The starting design is a 65-residue, three-helix minibinder that lays its second and third helices against a glycosyl transferase family 28 C-terminal domain-containing protein from Bacillota.

Target: MIFVVLGTHELSFQRLLLAVERLQKEGIITEEIVVQLGHTSFESEKMKLIPFMSYSEMERYFEEASLVITHAGTGSIITGVKKGKKVIAVARRQAHQEHNDDHQVEIVDQFTETGYIIGIKEVEQLEEALEKVKDFEPAEYQSGRDHIVGLIRSFIEKS

Starting design: QSPMSVEQQYKMLIRIIAEYGNDDEMLIEQLERMLNQAFEYDWDPNVVDVLLDLLELARERKARR

Modelled complex:
Amino acid sequence: MIFVVLGTHELSFQRLLLAVERLQKEGIITEEIVVQLGHTSFESEKMKLIPFMSYSEMERYFEEASLVITHAGTGSIITGVKKGKKVIAVARRQAHQEHNDDHQVEIVDQFTETGYIIGIKEVEQLEEALEKVKDFEPAEYQSGRDHIVGLIRSFIEKS
Amino acid sequence: QSPMSVEQQYKMLIRIIAEYGNDDEMLIEQLERMLNQAFEYDWDPNVVDVLLDLLELARERKARR
Repeated sequence: MIFVVLGTHELSFQRLLLAVERLQKEGIITEEIVVQLGHTSFESEKMKLIPFMSYSEMERYFEEASLVITHAGTGSIITGVKKGKKVIAVARRQAHQEHNDDHQVEIVDQFTETGYIIGIKEVEQLEEALEKVKDFEPAEYQSGRDHIVGLIRSFIEKS
Repeated sequence: QSPMSVEQQYKMLIRIIAEYGNDDEMLIEQLERMLNQAFEYDWDPNVVDVLLDLLELARERKARR
């Protein structure tokens, strides 16, 4: 199944769902689609729309997913990448009234440049991204861990 | 309210470890709650990475006990 993550920002991200729905109706997407909807208002007969999820619910859908399509939130990107999932990320845009600024464009650019994800800035690129994902081999995630993380890990393992 | 700074995110993590580190079920629950907040507020990617690793380690320790 394809897991679509919109995040929980108060502003709507319908633009992404309209693009996904169009590709589903055109037969380009044939897998089951599950959506973490957040505050976005949307109705669909063919997609499973779930407004809010706990992390454990999100984790189950990440594990089941063959592909993750997500807003450019750090939580969903890192979780997908660390679970070895292919990730397409789409930035929420201020010009589309999806966020108060364009900070997610920087997140998309950062994670695309490292080879961890397929990042797109416009939903019109989604069909091309779906084609690219077929042969996409994500780079191995390299943690930016610091010394304090090592100390905490040792505590948990030796207790 | 305002999003937590990276420093505040690390402080919260350290506090959770200190308070719940010897209670497997509570540690797991608190790490999952922190992940919910990290998803909601786009927390620093290094903090998210740490949370996911610690959650895995906590679950492994619980399974061994």

Binder F39 nestles among target Y55, M58, F62, G75 and S76. On helix 3, binder P45, V48 and L52 gather around target I78, while binder D49 and D53 form salt bridges with target K82. All structures and binding changes here are computed, not measured in the lab.

The first round makes A18→K/N36→D. Binder A18 has no steady target contact, and N36 hydrogen-bonds to the backbone of target Y55. The pair is predicted to boost binding and is kept. D36 preserves the bond and K18 only grazes target F155, so the contacts leave the gain unexplained.

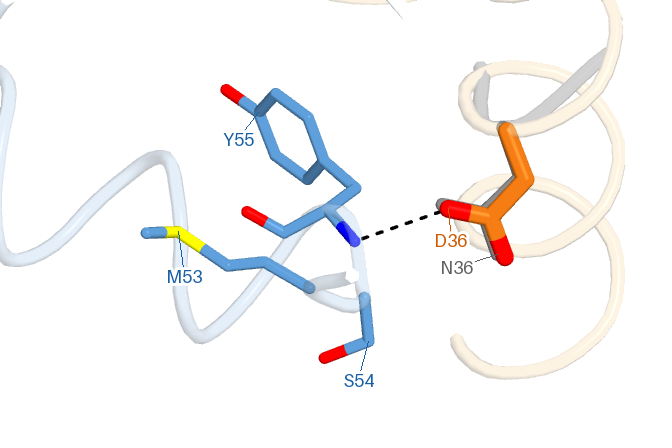
N36→D near target M53, S54 and Y55, with the old side chain gray, the new one orange and target residues blue. Each close-up shows one of several predicted models, with close polar atoms joined by dashes; the text follows the consensus of the predictions, so the two can differ.

Round 2 tries I14→V/D36→G, where I14 rests on target F155 and D36 bonds to target Y55. This variant is predicted to bind worse than the best design so far and is dropped. V14 meets target I152 instead, and G36 loses contact. The missing bond may matter, as may glycine's tendency to loosen a helix.

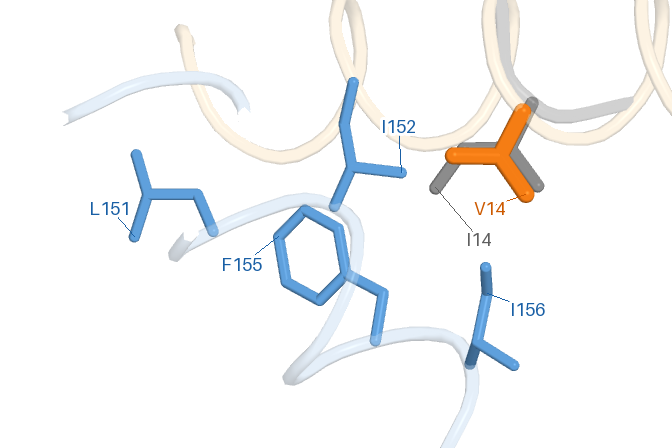
I14→V near target I152, F155 and I156.

In round 3, D36→F/A38→H replaces the same aspartate and an alanine that brushes target T74. The result is far inferior by the score and is discarded. The binder cannot be placed reliably, so there are no contacts to explain why.

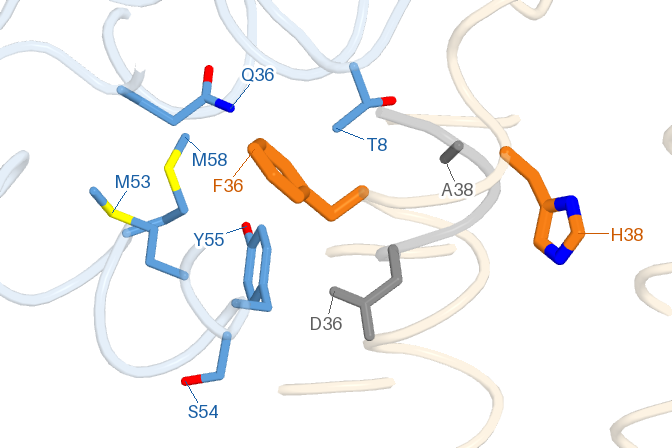
D36→F/A38→H near target T8, Y55 and M58.

Round 4 brings V48→F/L52→V. Binder V48 touches target G75 and I78, and L52 lies against target Y55, I78, T79 and K82. The substitutions are predicted to diminish binding and are dropped. V52 retains only target K82, while F48 reaches target Y55 and binder F39 loses target Y55 and F62. The new ring may disturb F39, and valine may be too short at 52.

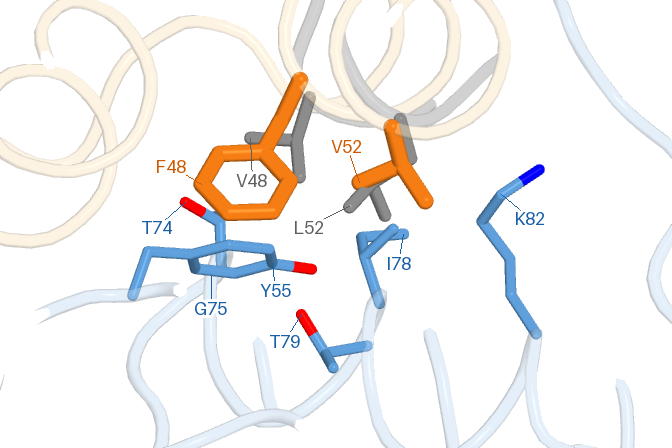
V48→F/L52→V near target Y55, I78 and K82.

Round 5, I17→V/L54→V, shortens two residues with no steady hold on the target. This design is superior by the score and becomes the best design so far. Both valines meet target I152, as does binder L13, and V17 also touches target F155. Binder D42 and N46 gain hydrogen bonds to the target's T74 backbone and Y141, respectively. Smaller side chains may let helices 1 and 3 settle onto the hydrophobic patch around target I152.

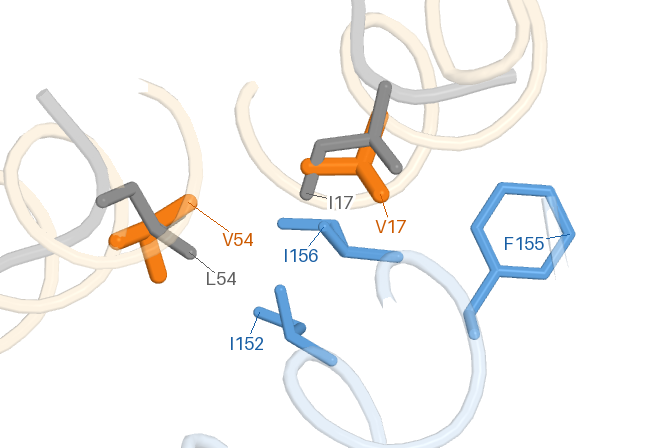
I17→V/L54→V near target I152, F155 and I156.

Round 6 tests V17→H/V48→M, with V17 sitting on target I152 and F155, and V48 on target I78. Predicted binding is worse, so both valines stay. H17 loses contact, although M48 touches target G75 and I78, and binder R64 loses a salt bridge to target E157. Polar histidine probably suits the hydrophobic patch poorly.

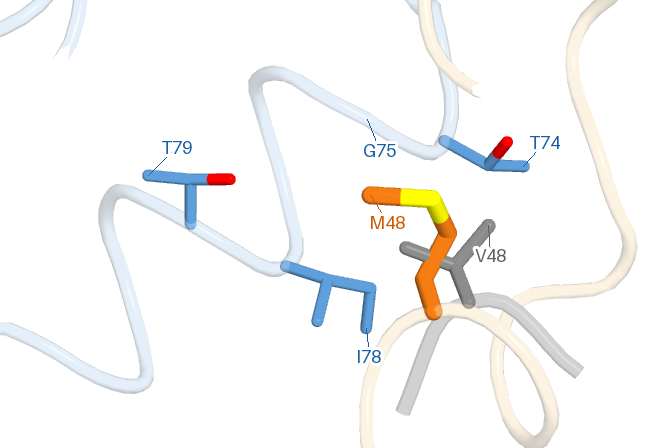
V48→M near target G75 and I78.

In round 7, K18→L/W43→H alters a lysine that skims target F155 and a loop residue whose backbone bonds to target T74. The variant is inferior by the score and is set aside. H43 keeps its bond, but L18 makes no steady contact, and the bonds gained by binder D42 and N46 disappear. Tryptophan may help shape this loop.

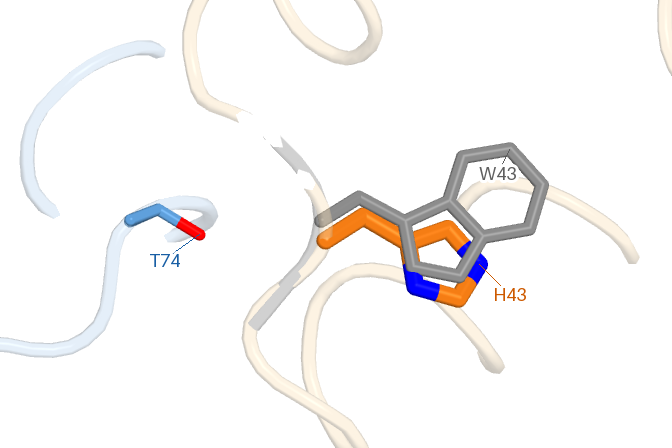
W43→H near target T74.

Round 8 makes F39→M/R61→T. Binder F39 occupies the site lined by target Y55, M58 and F62, while R61 touches target I156 and bonds to its backbone. The pair is predicted to diminish binding sharply and is dropped. M39 loses target Y55 and F62, and T61 keeps its contact without the bond. Binder D42 and N46 again lose their bonds. Lost aromatic packing and lost hydrogen bonds could both contribute.

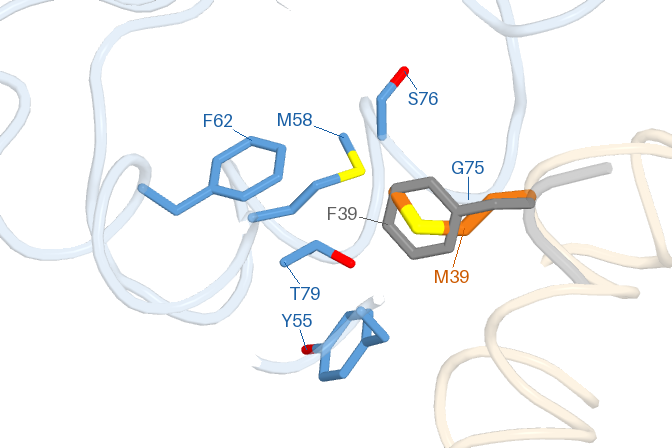
F39→M near target Y55, M58 and F62.

Round 9 introduces N22→G/L35→M. Binder N22, in a loop, hydrogen-bonds to target S159, and L35 leans on target Y55. The design is predicted to bind better, and both substitutions carry forward. G22 merely brushes target S159, M35 stays on target Y55 as binder L52 leaves it, and K18 settles against target F155. Glycine may ease the turn, or flexible methionine may fit the tyrosine better.

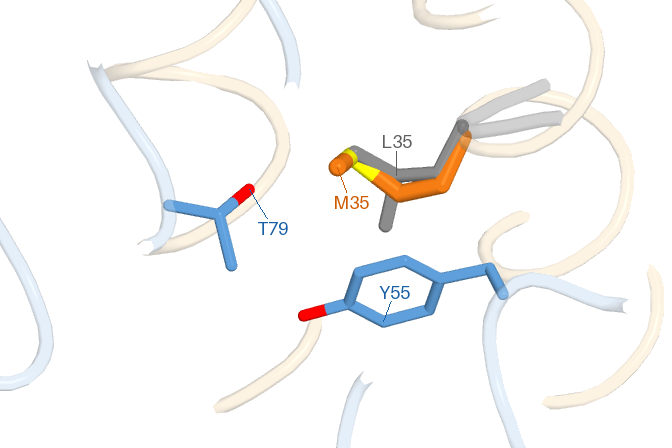
L35→M near target Y55 and T79.

Round 10, L13→V/L52→K, changes one leucine on target I152 and another on target I78, T79 and K82. By the score it is far inferior, and it is discarded. V13 hardly reaches target I152. K52 forms a salt bridge with target E59 but leaves I78 and T79 and approaches the target's positive K83. Lost packing and charge repulsion plausibly outweigh the new bridge.

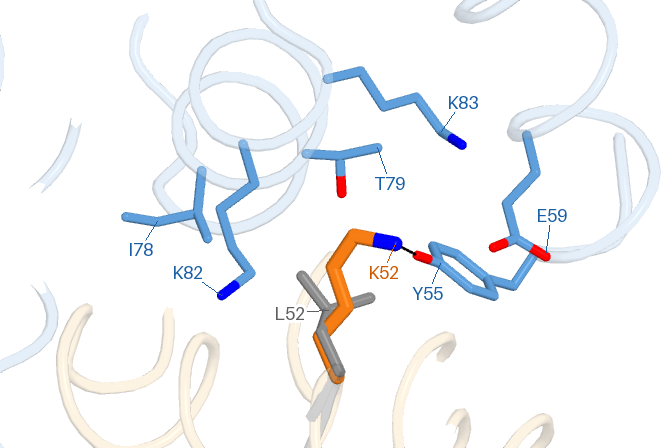
L52→K near target E59, I78, K82 and K83.

Round 11 tries D53→A/R65→Q. Binder D53 pairs with target K82 and touches V149, and binder R65 bonds to the backbone of target S159. The variant is predicted to bind worse and is dropped. A53 keeps only target V149, and Q65 has no steady partner, suggesting that one or both polar links are useful.

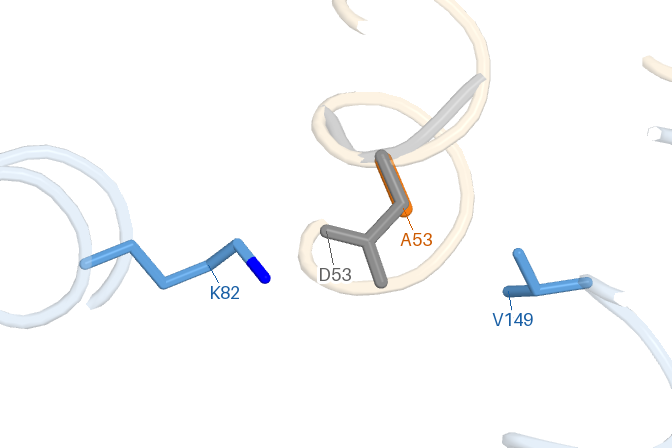
D53→A near target K82 and V149.

In round 12, K18→M/F39→L replaces the lysine on target F155 and the ring among target Y55, M58 and F62. The pair is inferior by the score and is not kept. M18 still meets target F155, but L39 loses target M58 and F62. Leucine seems too small to fill the site.

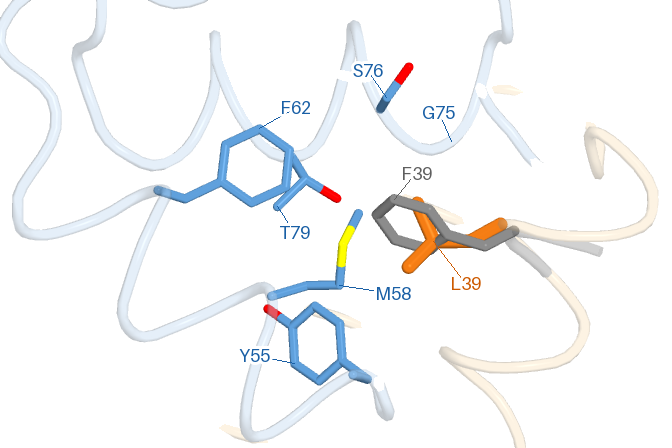
F39→L near target Y55, M58 and F62.

Round 13 makes Q30→D/P45→A. Binder Q30 has no steady target contact, whereas P45 rests against target I78 and F111. This change is predicted to diminish binding and is dropped. D30 gains no contact and A45 keeps proline's partners, but binder N46 loses target Y141 and S143. Proline's rigidity may help position the start of helix 3.

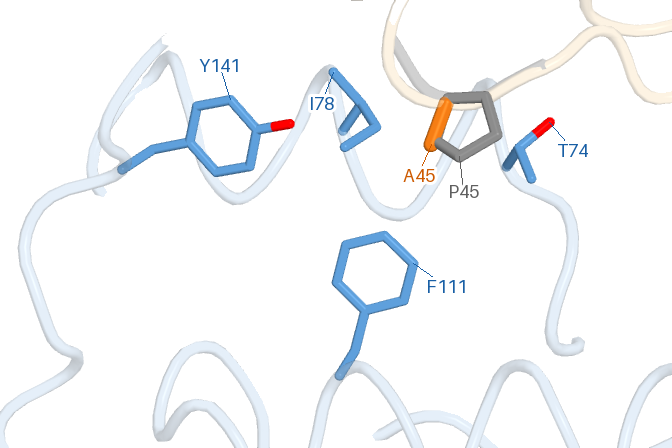
P45→A near target I78, F111 and Y141.

Round 14 tests Y10→K/L52→S. Binder Y10 bonds to target R145 and touches I148, while binder L52 covers target I78, T79 and K82. Predicted binding is worse, and neither substitution stays. K10 gains a salt bridge to target D146, but S52 retains only target K82. Like valine and lysine, serine gives up target I78 and T79, which suggests that leucine's shape and hydrophobicity suit this spot.

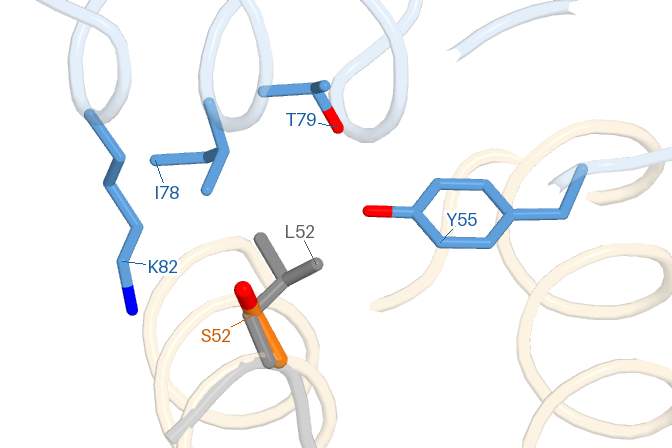
L52→S near target I78, T79 and K82.

Round 15 brings D42→E/R64→H. Binder D42 bonds to the backbone of target T74, and R64 pairs with target E157. Predicted binding is essentially unchanged, so the best design so far stands. The longer E42 touches target G73 and bonds to target H99, H103 and Q104, while H64 loses contact and binder N46 leaves target Y141 and S143. Gains and losses may cancel.

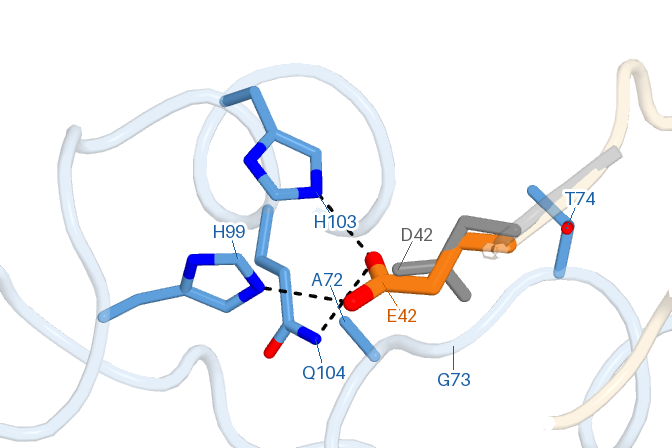
D42→E near target T74, H99, H103 and Q104.

Round 16 combines F39→L/D49→H. Binder F39 sits among target Y55, M58 and F62, and D49 pairs with target K82, bonds to S143 and touches Y141. The combination is inferior by the score and is dropped. L39 again loses target M58 and F62. H49 keeps its neighbours but trades the salt bridge for a hydrogen bond, so either substitution could be costly.

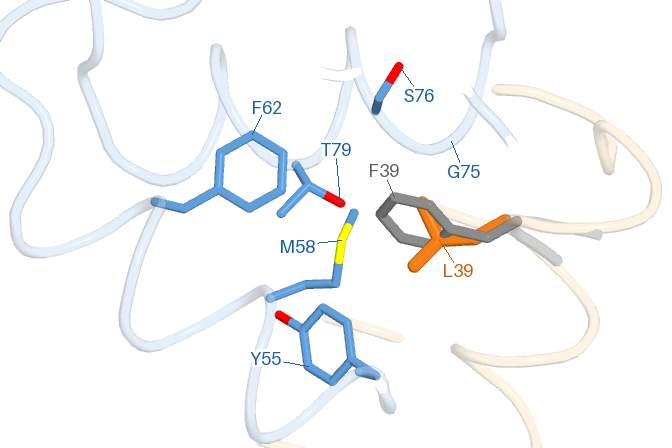
F39→L near target M58, F62, G75 and S76.

The best design overall comes from round 9. It carries I17→V/A18→K/N22→G/L35→M/N36→D/L54→V, has a confidently modelled interface, and is predicted to bind far better than the start.

Final design: QSPMSVEQQYKMLIRIVKEYGGDDEMLIEQLERMMDQAFEYDWDPNVVDVLLDVLELARERKARR

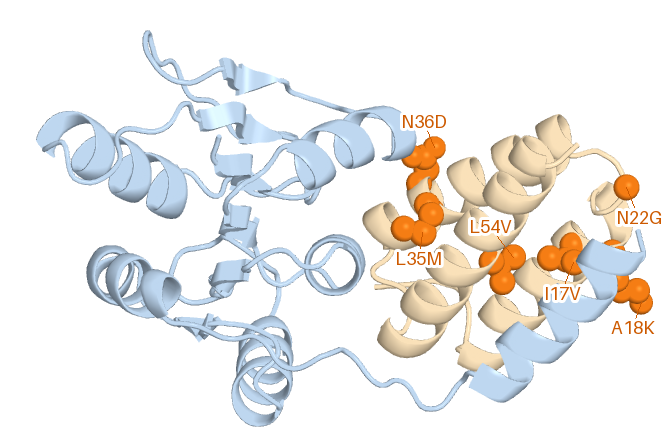
The final complex, with the target pale blue, the binder pale orange and side chains that differ from the start as orange spheres.

Because substitutions always come in pairs, preferences at single positions are inferences. The predictions favor a hydrophobic centre on the binder: phenylalanine at 39 for target Y55, M58 and F62, leucine at 52 for target I78 and T79, and proline at 45 and compact valine at 48 beside target I78. They also favor valines at 17 and 54 on the patch around target I152, and methionine at 35 together with glycine at 22.

Around that centre, the favored binder keeps aspartates at 49 and 53 facing target K82, and hydrogen bonds from D36 and R61 to the target backbone. The predictions argue against non-aromatic replacements at 39, shorter or charged ones at 52, bulkier ones at 48, histidine at 17, and glycine or phenylalanine at 36, and against giving up hydrophobic packing to gain a salt bridge.